# Designing a minibinder against cytochrome c-554

The target is cytochrome c-554 from *Methylosinus trichosporium*.

Target sequence: AGDPAAGEKVFNKCKACHQVGETAKNAVAPELNGIDGRKSASAEGYNYSEPFKALGITWDEAQFKEFIKNPKAKVPGTKMIFPGLSSENDQANVWAYLSQFGADGKKK

Starting binder: NIIKKFKKKLYLIRKMKGDLKKAAKEYVKAIYELQDAMVNVPKDEVEEGKELTRKLIKDYFETKAELKKQGIEYDDDYDQ

Here is the predicted structure of the unmutated complex.
Amino acid sequence: AGDPAAGEKVFNKCKACHQVGETAKNAVAPELNGIDGRKSASAEGYNYSEPFKALGITWDEAQFKEFIKNPKAKVPGTKMIFPGLSSENDQANVWAYLSQFGADGKKK
Amino acid sequence: NIIKKFKKKLYLIRKMKGDLKKAAKEYVKAIYELQDAMVNVPKDEVEEGKELTRKLIKDYFETKAELKKQGIEYDDDYDQ
Repeated sequence: AGDPAAGEKVFNKCKACHQVGETAKNAVAPELNGIDGRKSASAEGYNYSEPFKALGITWDEAQFKEFIKNPKAKVPGTKMIFPGLSSENDQANVWAYLSQFGADGKKK
Repeated sequence: NIIKKFKKKLYLIRKMKGDLKKAAKEYVKAIYELQDAMVNVPKDEVEEGKELTRKLIKDYFETKAELKKQGIEYDDDYDQ
């Protein structure tokens, strides 16, 4: 199981583009509140790329880890400039951190 | 200071106007390196690092748009 505190540090790689918490908003990338169980490409008001819209998955830990390992491989044509997280510990830790936030941005 | 290092990289890449393909590759490399470095950036520098990352990303996409406008084919690490 992942460690949310370690995951928060890994999430520093993502903070330029993604936000979580009660004040989170779509910016360069969509806000990630409530990601556990959220359909891909469903953040209200965000304009996803066509390949991302076509992805058609529901986020869970397994889907997240497969995606974040190599985003370009999973979603060719993604606008997300990120090399991926090759460490399974990093993947699990970031998921643990993100999964704490509900759709309203409050920690569960 | 890691933020100053990447600010200098941004400045240098912006000066590569004569070789847009090289500039695009350098932007992606700098974005990846800064994202990795952000794990250990001091808390009081996090906002500055976020802004710098955004500037690099903006410049990258502007460079790709210019390459397309000039009719120059460019393959990189991202599908277009």

Nothing here has been assayed: the structures and all effects on binding are a model's predictions.

## Trial 1: M38→Q + T53→L + D79→Q

If M38→Q + T53→L + D79→Q were made, binding would probably be compromised. Binder Q38 in helix 2 and L53 in helix 3 keep the contacts with target N12 and A16, respectively. In the binder's tail loop, however, Q79 leaves target G77, while binder R54 and I57 slip off target V28 and I81. I suspect this lost packing is the cost. The starting design remains the baseline.

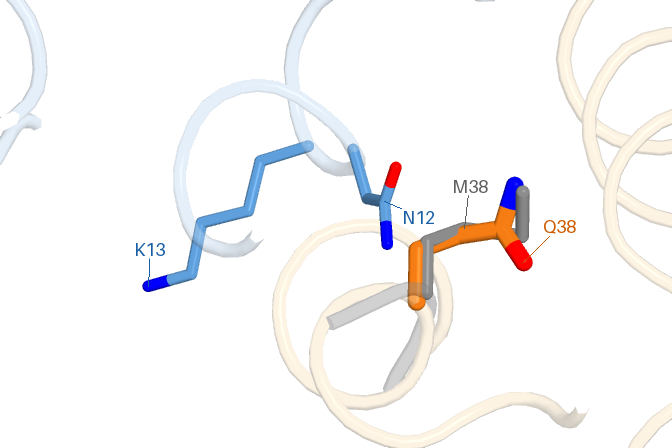
M38→Q, with the old side chain in gray, the new one in orange, and target N12 and K13 in blue. Only one of the repeated predictions is pictured each time, with dashes for its possible hydrogen bonds; a bond that most other predictions lack is treated as absent in the text.

## Trial 2: Q35→Y + Y78→W

My read on Q35→Y + Y78→W is a predicted loss in affinity, though with some doubt. Both larger side chains reach further: binder Y35 adds packing against target K13 and P83, and W78 spreads onto target T78, K79 and M80. But binder I31 and I57 lose target I81, so the added bulk may displace existing packing. The baseline stands.

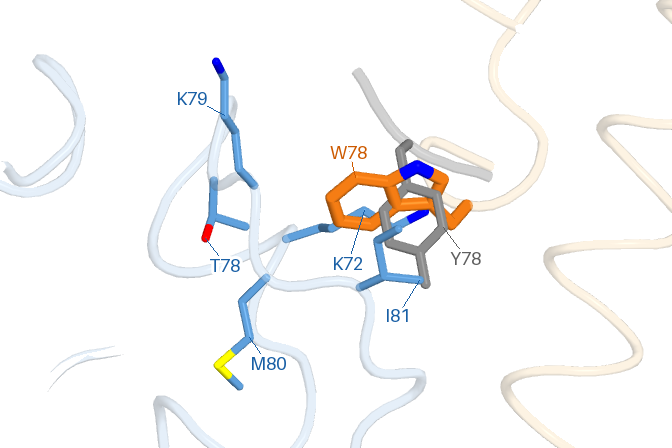
Y78→W beside target K72 and T78 through I81, with the old binder laid onto the new pose.

## Trial 3: Y32→M + K50→A

With Y32→M + K50→A in place, the binder is predicted to bind better. In helix 2, flexible M32 covers the same hydrophobic target residues as the tyrosine: I81, F82 and P83. In helix 3, A50 keeps target A16 and gives up target K15, perhaps relieving repulsion between two lysines. Either mutation could be responsible, and both enter the baseline.

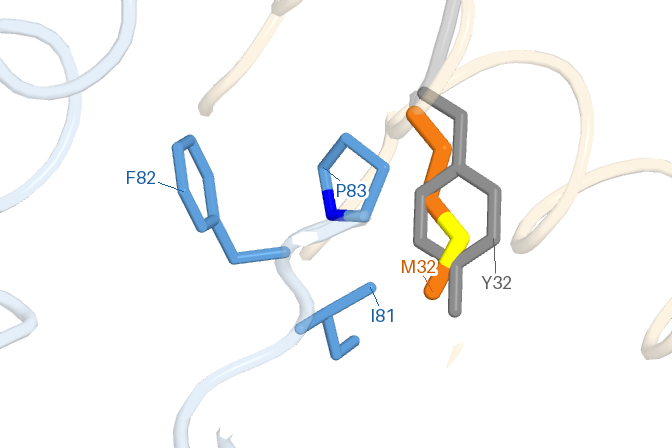
Y32→M with target I81, F82 and P83.

## Trial 4: M38→T + Y78→W

The M38→T + Y78→W change sharply decreases predicted affinity. Binder M38 rests against target N12, which the shorter threonine hardly reaches. W78 gains target F82, but binder M32 loses both I81 and F82. As in trial 2, tryptophan comes with poorer packing elsewhere on this patch, although its effect is not isolated. Neither mutation is kept.

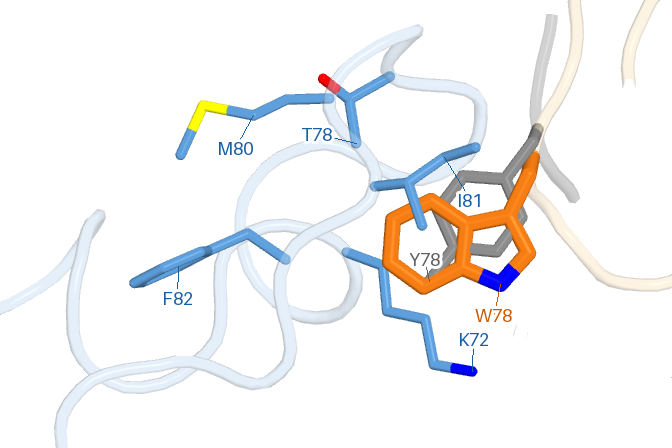
Y78→W with target K72, T78, M80, I81 and F82.

## Trial 5: V46→E + R54→K + Y78→F

Making V46→E + R54→K + Y78→F would be expected to weaken binding. In helix 3, E46 adds a hydrogen bond to target N12 and a salt bridge to target K15. Against that, binder K54 lacks the arginine's hydrogen bond to the target's A16 backbone, and F78 loses target M80. The losses seem to outweigh the new polar contacts, and the baseline is unchanged.

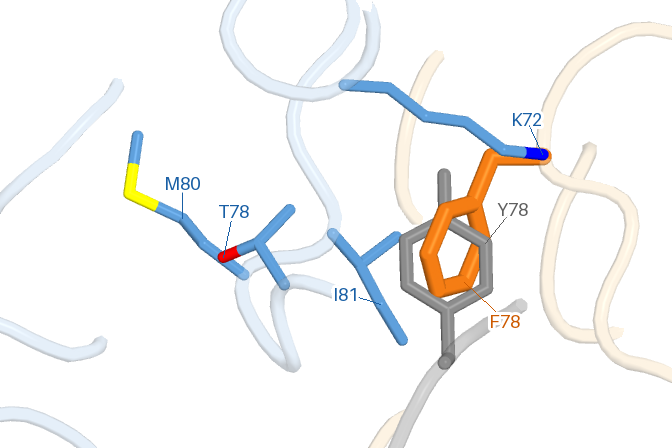
Y78→F near target K72, T78, M80 and I81, with the old binder superposed on the new pose.

## Trial 6: M32→F + N40→D + K58→R

I read M32→F + N40→D + K58→R as making no real difference to predicted affinity. Binder F32 covers target I81, F82 and P83 just as methionine does, suggesting there is room for a ring. Binder positions 40 and 58 have no consistent target contact before or after. The baseline stays.

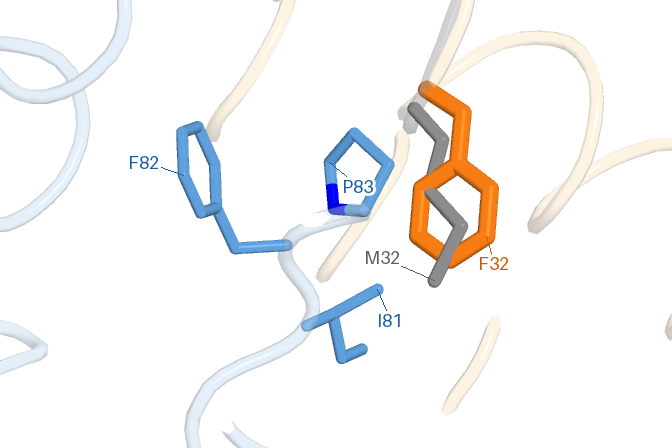
M32→F with target I81, F82 and P83.

## Trial 7: M32→Y + F61→Y

With M32→Y + F61→Y, modelled binding is slightly worse. The restored Y32 touches the same target residues as M32. In helix 3, Y61 keeps target I81 and adds a hydrogen bond to the target's K79 backbone. Meanwhile the binder's tail loses hydrogen bonds to target K72 and G77, which may offset that addition. Both mutations are dropped.

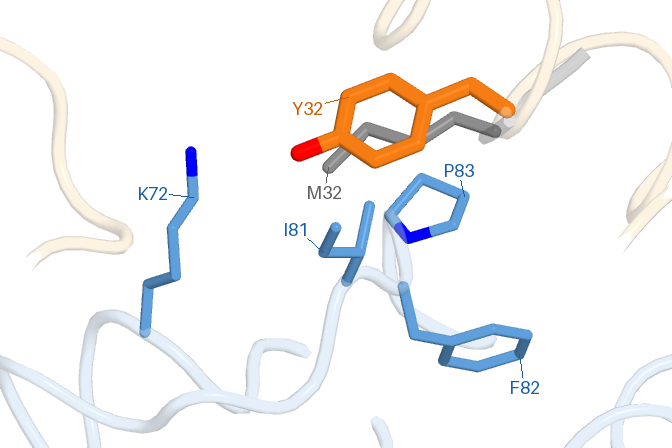
M32→Y with target K72, I81, F82 and P83.

## Trial 8: Q35→I + M38→L + Y78→F

The Q35→I + M38→L + Y78→F change lowers computed affinity. Binder L38 still meets target N12, but I35 has no side-chain amide to hydrogen-bond with the target's I81 backbone. F78 loses the tyrosine's hold on target K72, M80 and I81. Either loss could matter, and the baseline holds.

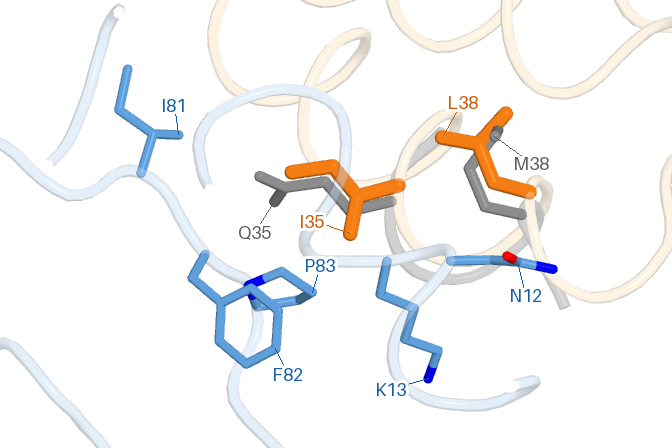
Q35→I + M38→L with target N12, K13, I81, F82 and P83.

## Trial 9: I31→F + A50→Y

If I31→F + A50→Y were made, predicted binding would suffer badly. In the baseline, binder I31 lies against target I81, and binder A50 against target A16. The mutant cannot be placed reliably on the target, so there are no new contacts to interpret. Crowding by one or both rings is only a guess. Neither is carried forward.

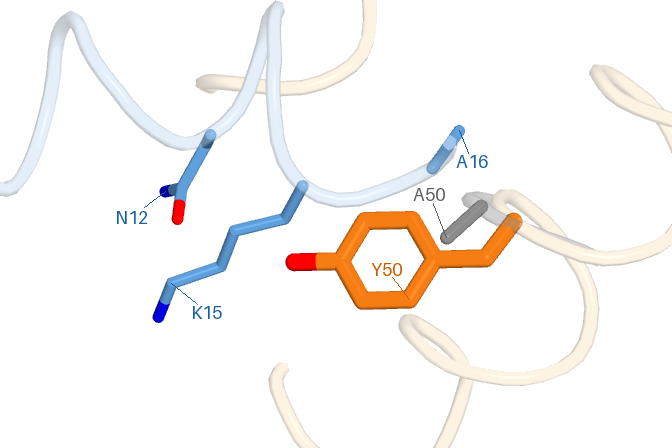
A50→Y with target N12, K15 and A16.

## Trial 10: M32→Q + D76→Y

For M32→Q + D76→Y, my read is essentially unchanged predicted affinity. Binder Q32 keeps target F82 and P83 but loses I81. In the tail, Y76 settles against target K72 and I81 and hydrogen-bonds to the M80 backbone, while binder Y78 lets go of K72 and M80. It looks like an even trade, and the baseline remains.

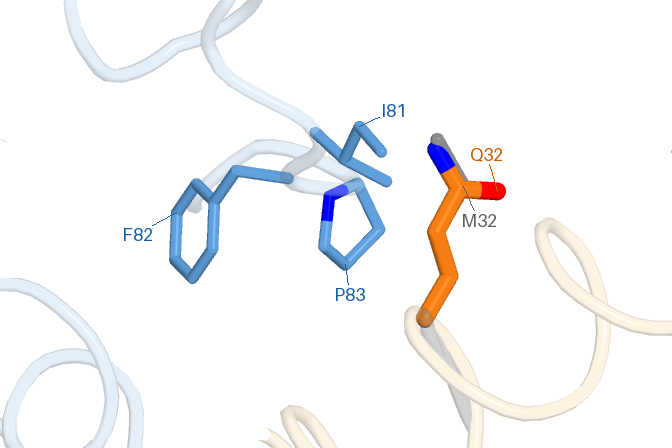
M32→Q with target I81, F82 and P83.

## Trial 11: M32→Y + F61→T

With M32→Y + F61→T in place, the prediction leans toward weaker binding, without being firm. Binder Y32 again preserves the contacts of M32, but the small T61 no longer reaches target I81. That suggests the phenylalanine ring is useful, though the tail also loses contacts with target K72 and G77. The baseline is retained.

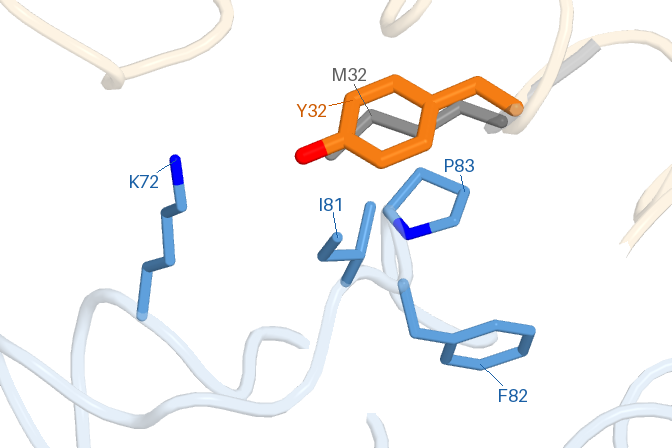
M32→Y beside target K72, I81, F82 and P83.

## Trial 12: D36→A + M38→N + D77→S

The D36→A + M38→N + D77→S change decreases modelled affinity. Binder S77 preserves the contacts with target K72 and G77, and N38 swaps packing against target N12 for a hydrogen bond to its backbone. Binder A36 forfeits the salt bridge from helix 2 to target K13. That lost charge pair is my main suspect, though position 38 may contribute. None of these is kept.

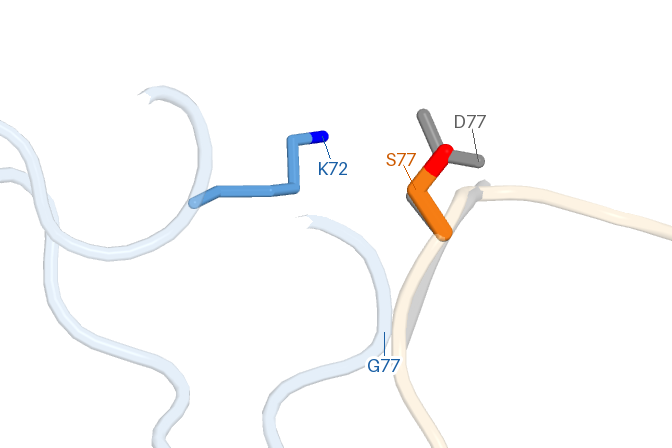
D77→S with target K72 and G77.

## Trial 13: N40→D + T53→I

Introducing N40→D + T53→I would be expected to improve binding. The contacts do not show why: binder D40 still has no stable partner, and I53 meets target A16 as threonine does. Isoleucine may suit the alanine's methyl group better, and N40→D was also part of the neutral trial 6, but neither mutation is tested alone. Both join the baseline.

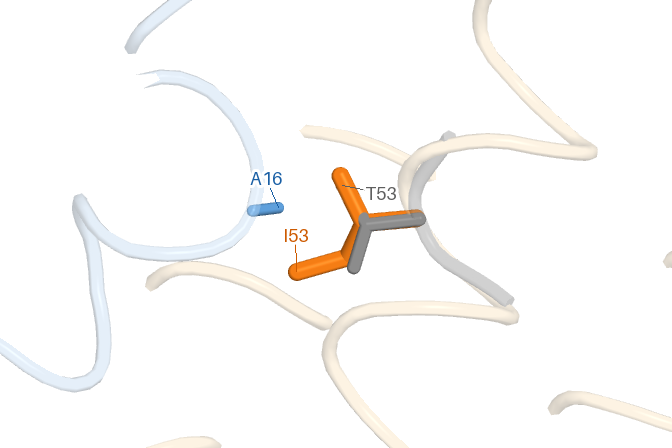
T53→I with target A16.

## Trial 14: D44→Y + E45→D + V46→E

My read on D44→Y + E45→D + V46→E is a predicted gain in affinity. Binder positions 44 and 45, in helix 3, make no lasting target contact either way. Where valine simply leans on target N12 and K15, E46 hydrogen-bonds to the first and forms a salt bridge with the second. This is a tempting explanation, although the same bonds did not rescue trial 5. All three mutations enter the baseline.

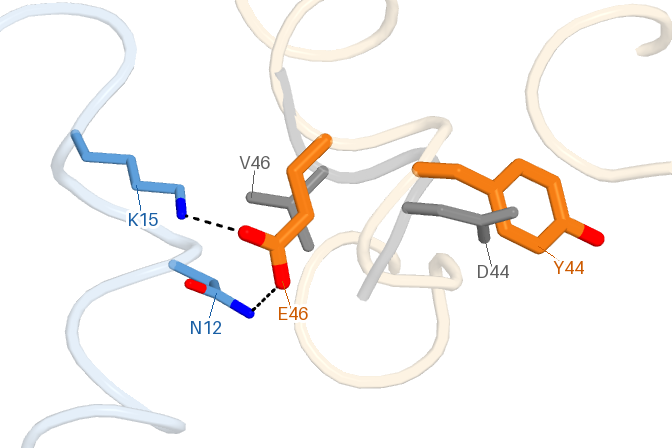
V46→E + D44→Y with target N12 and K15.

## Trial 15: E46→L + D79→T

With E46→L + D79→T, the binder is predicted to bind about the same. Binder L46 gives up the glutamate's polar bonds and rests against target N12. In the tail, T79 trades target S49 and T78 for packing and a hydrogen bond at the target's G77 backbone. Either the salt bridge is dispensable or the new contacts compensate. The baseline does not change.

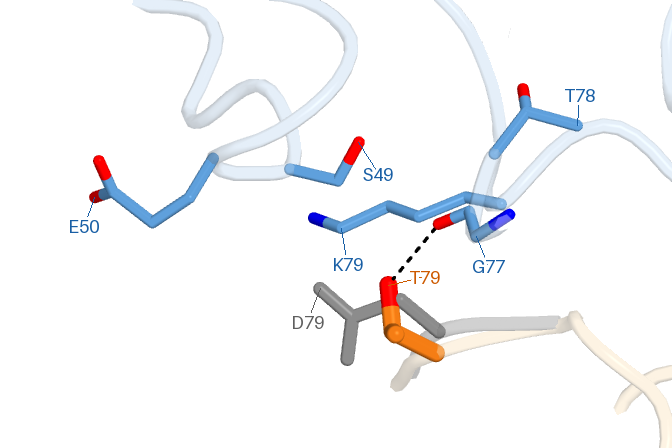
D79→T with target S49, E50, G77, T78 and K79.

## What this target wants from a binder

The best design comes from trial 14 and carries Y32→M + N40→D + D44→Y + E45→D + V46→E + K50→A + T53→I. It is predicted to bind far better than the start, with moderate confidence in the modelled interface.

Final binder: NIIKKFKKKLYLIRKMKGDLKKAAKEYVKAIMELQDAMVDVPKYDEEEGAELIRKLIKDYFETKAELKKQGIEYDDDYDQ

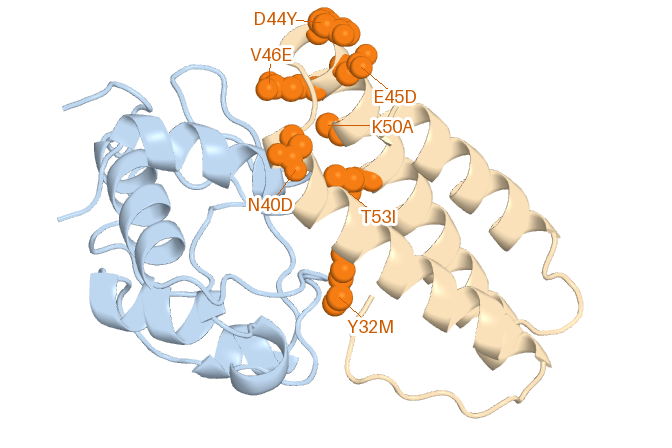
The whole final complex, with the target pale blue, the binder pale orange, and side chains that differ from the start as orange spheres.

The predictions favor hydrophobic cover over target I81, F82 and P83, supplied by binder I31, M32, Y60, F61 and Y78. Position 32 also appears to tolerate phenylalanine or glutamine. Around this patch they favor polar anchors: binder Q35 to the target's I81 backbone, D36 to target K13, and R54 to the target's A16 backbone. Near target A16, the favored pairing is a small binder A50 and a hydrophobic I53. Near target N12, it is binder M38 with glutamate, or possibly leucine, at position 46.

The predictions disfavor designs that replace binder M38, swap Y78 for tryptophan or phenylalanine, remove those polar anchors, or put rings at both 31 and 50. Because the mutations always come in groups, these preferences belong to combinations, and the role of any single residue remains an inference.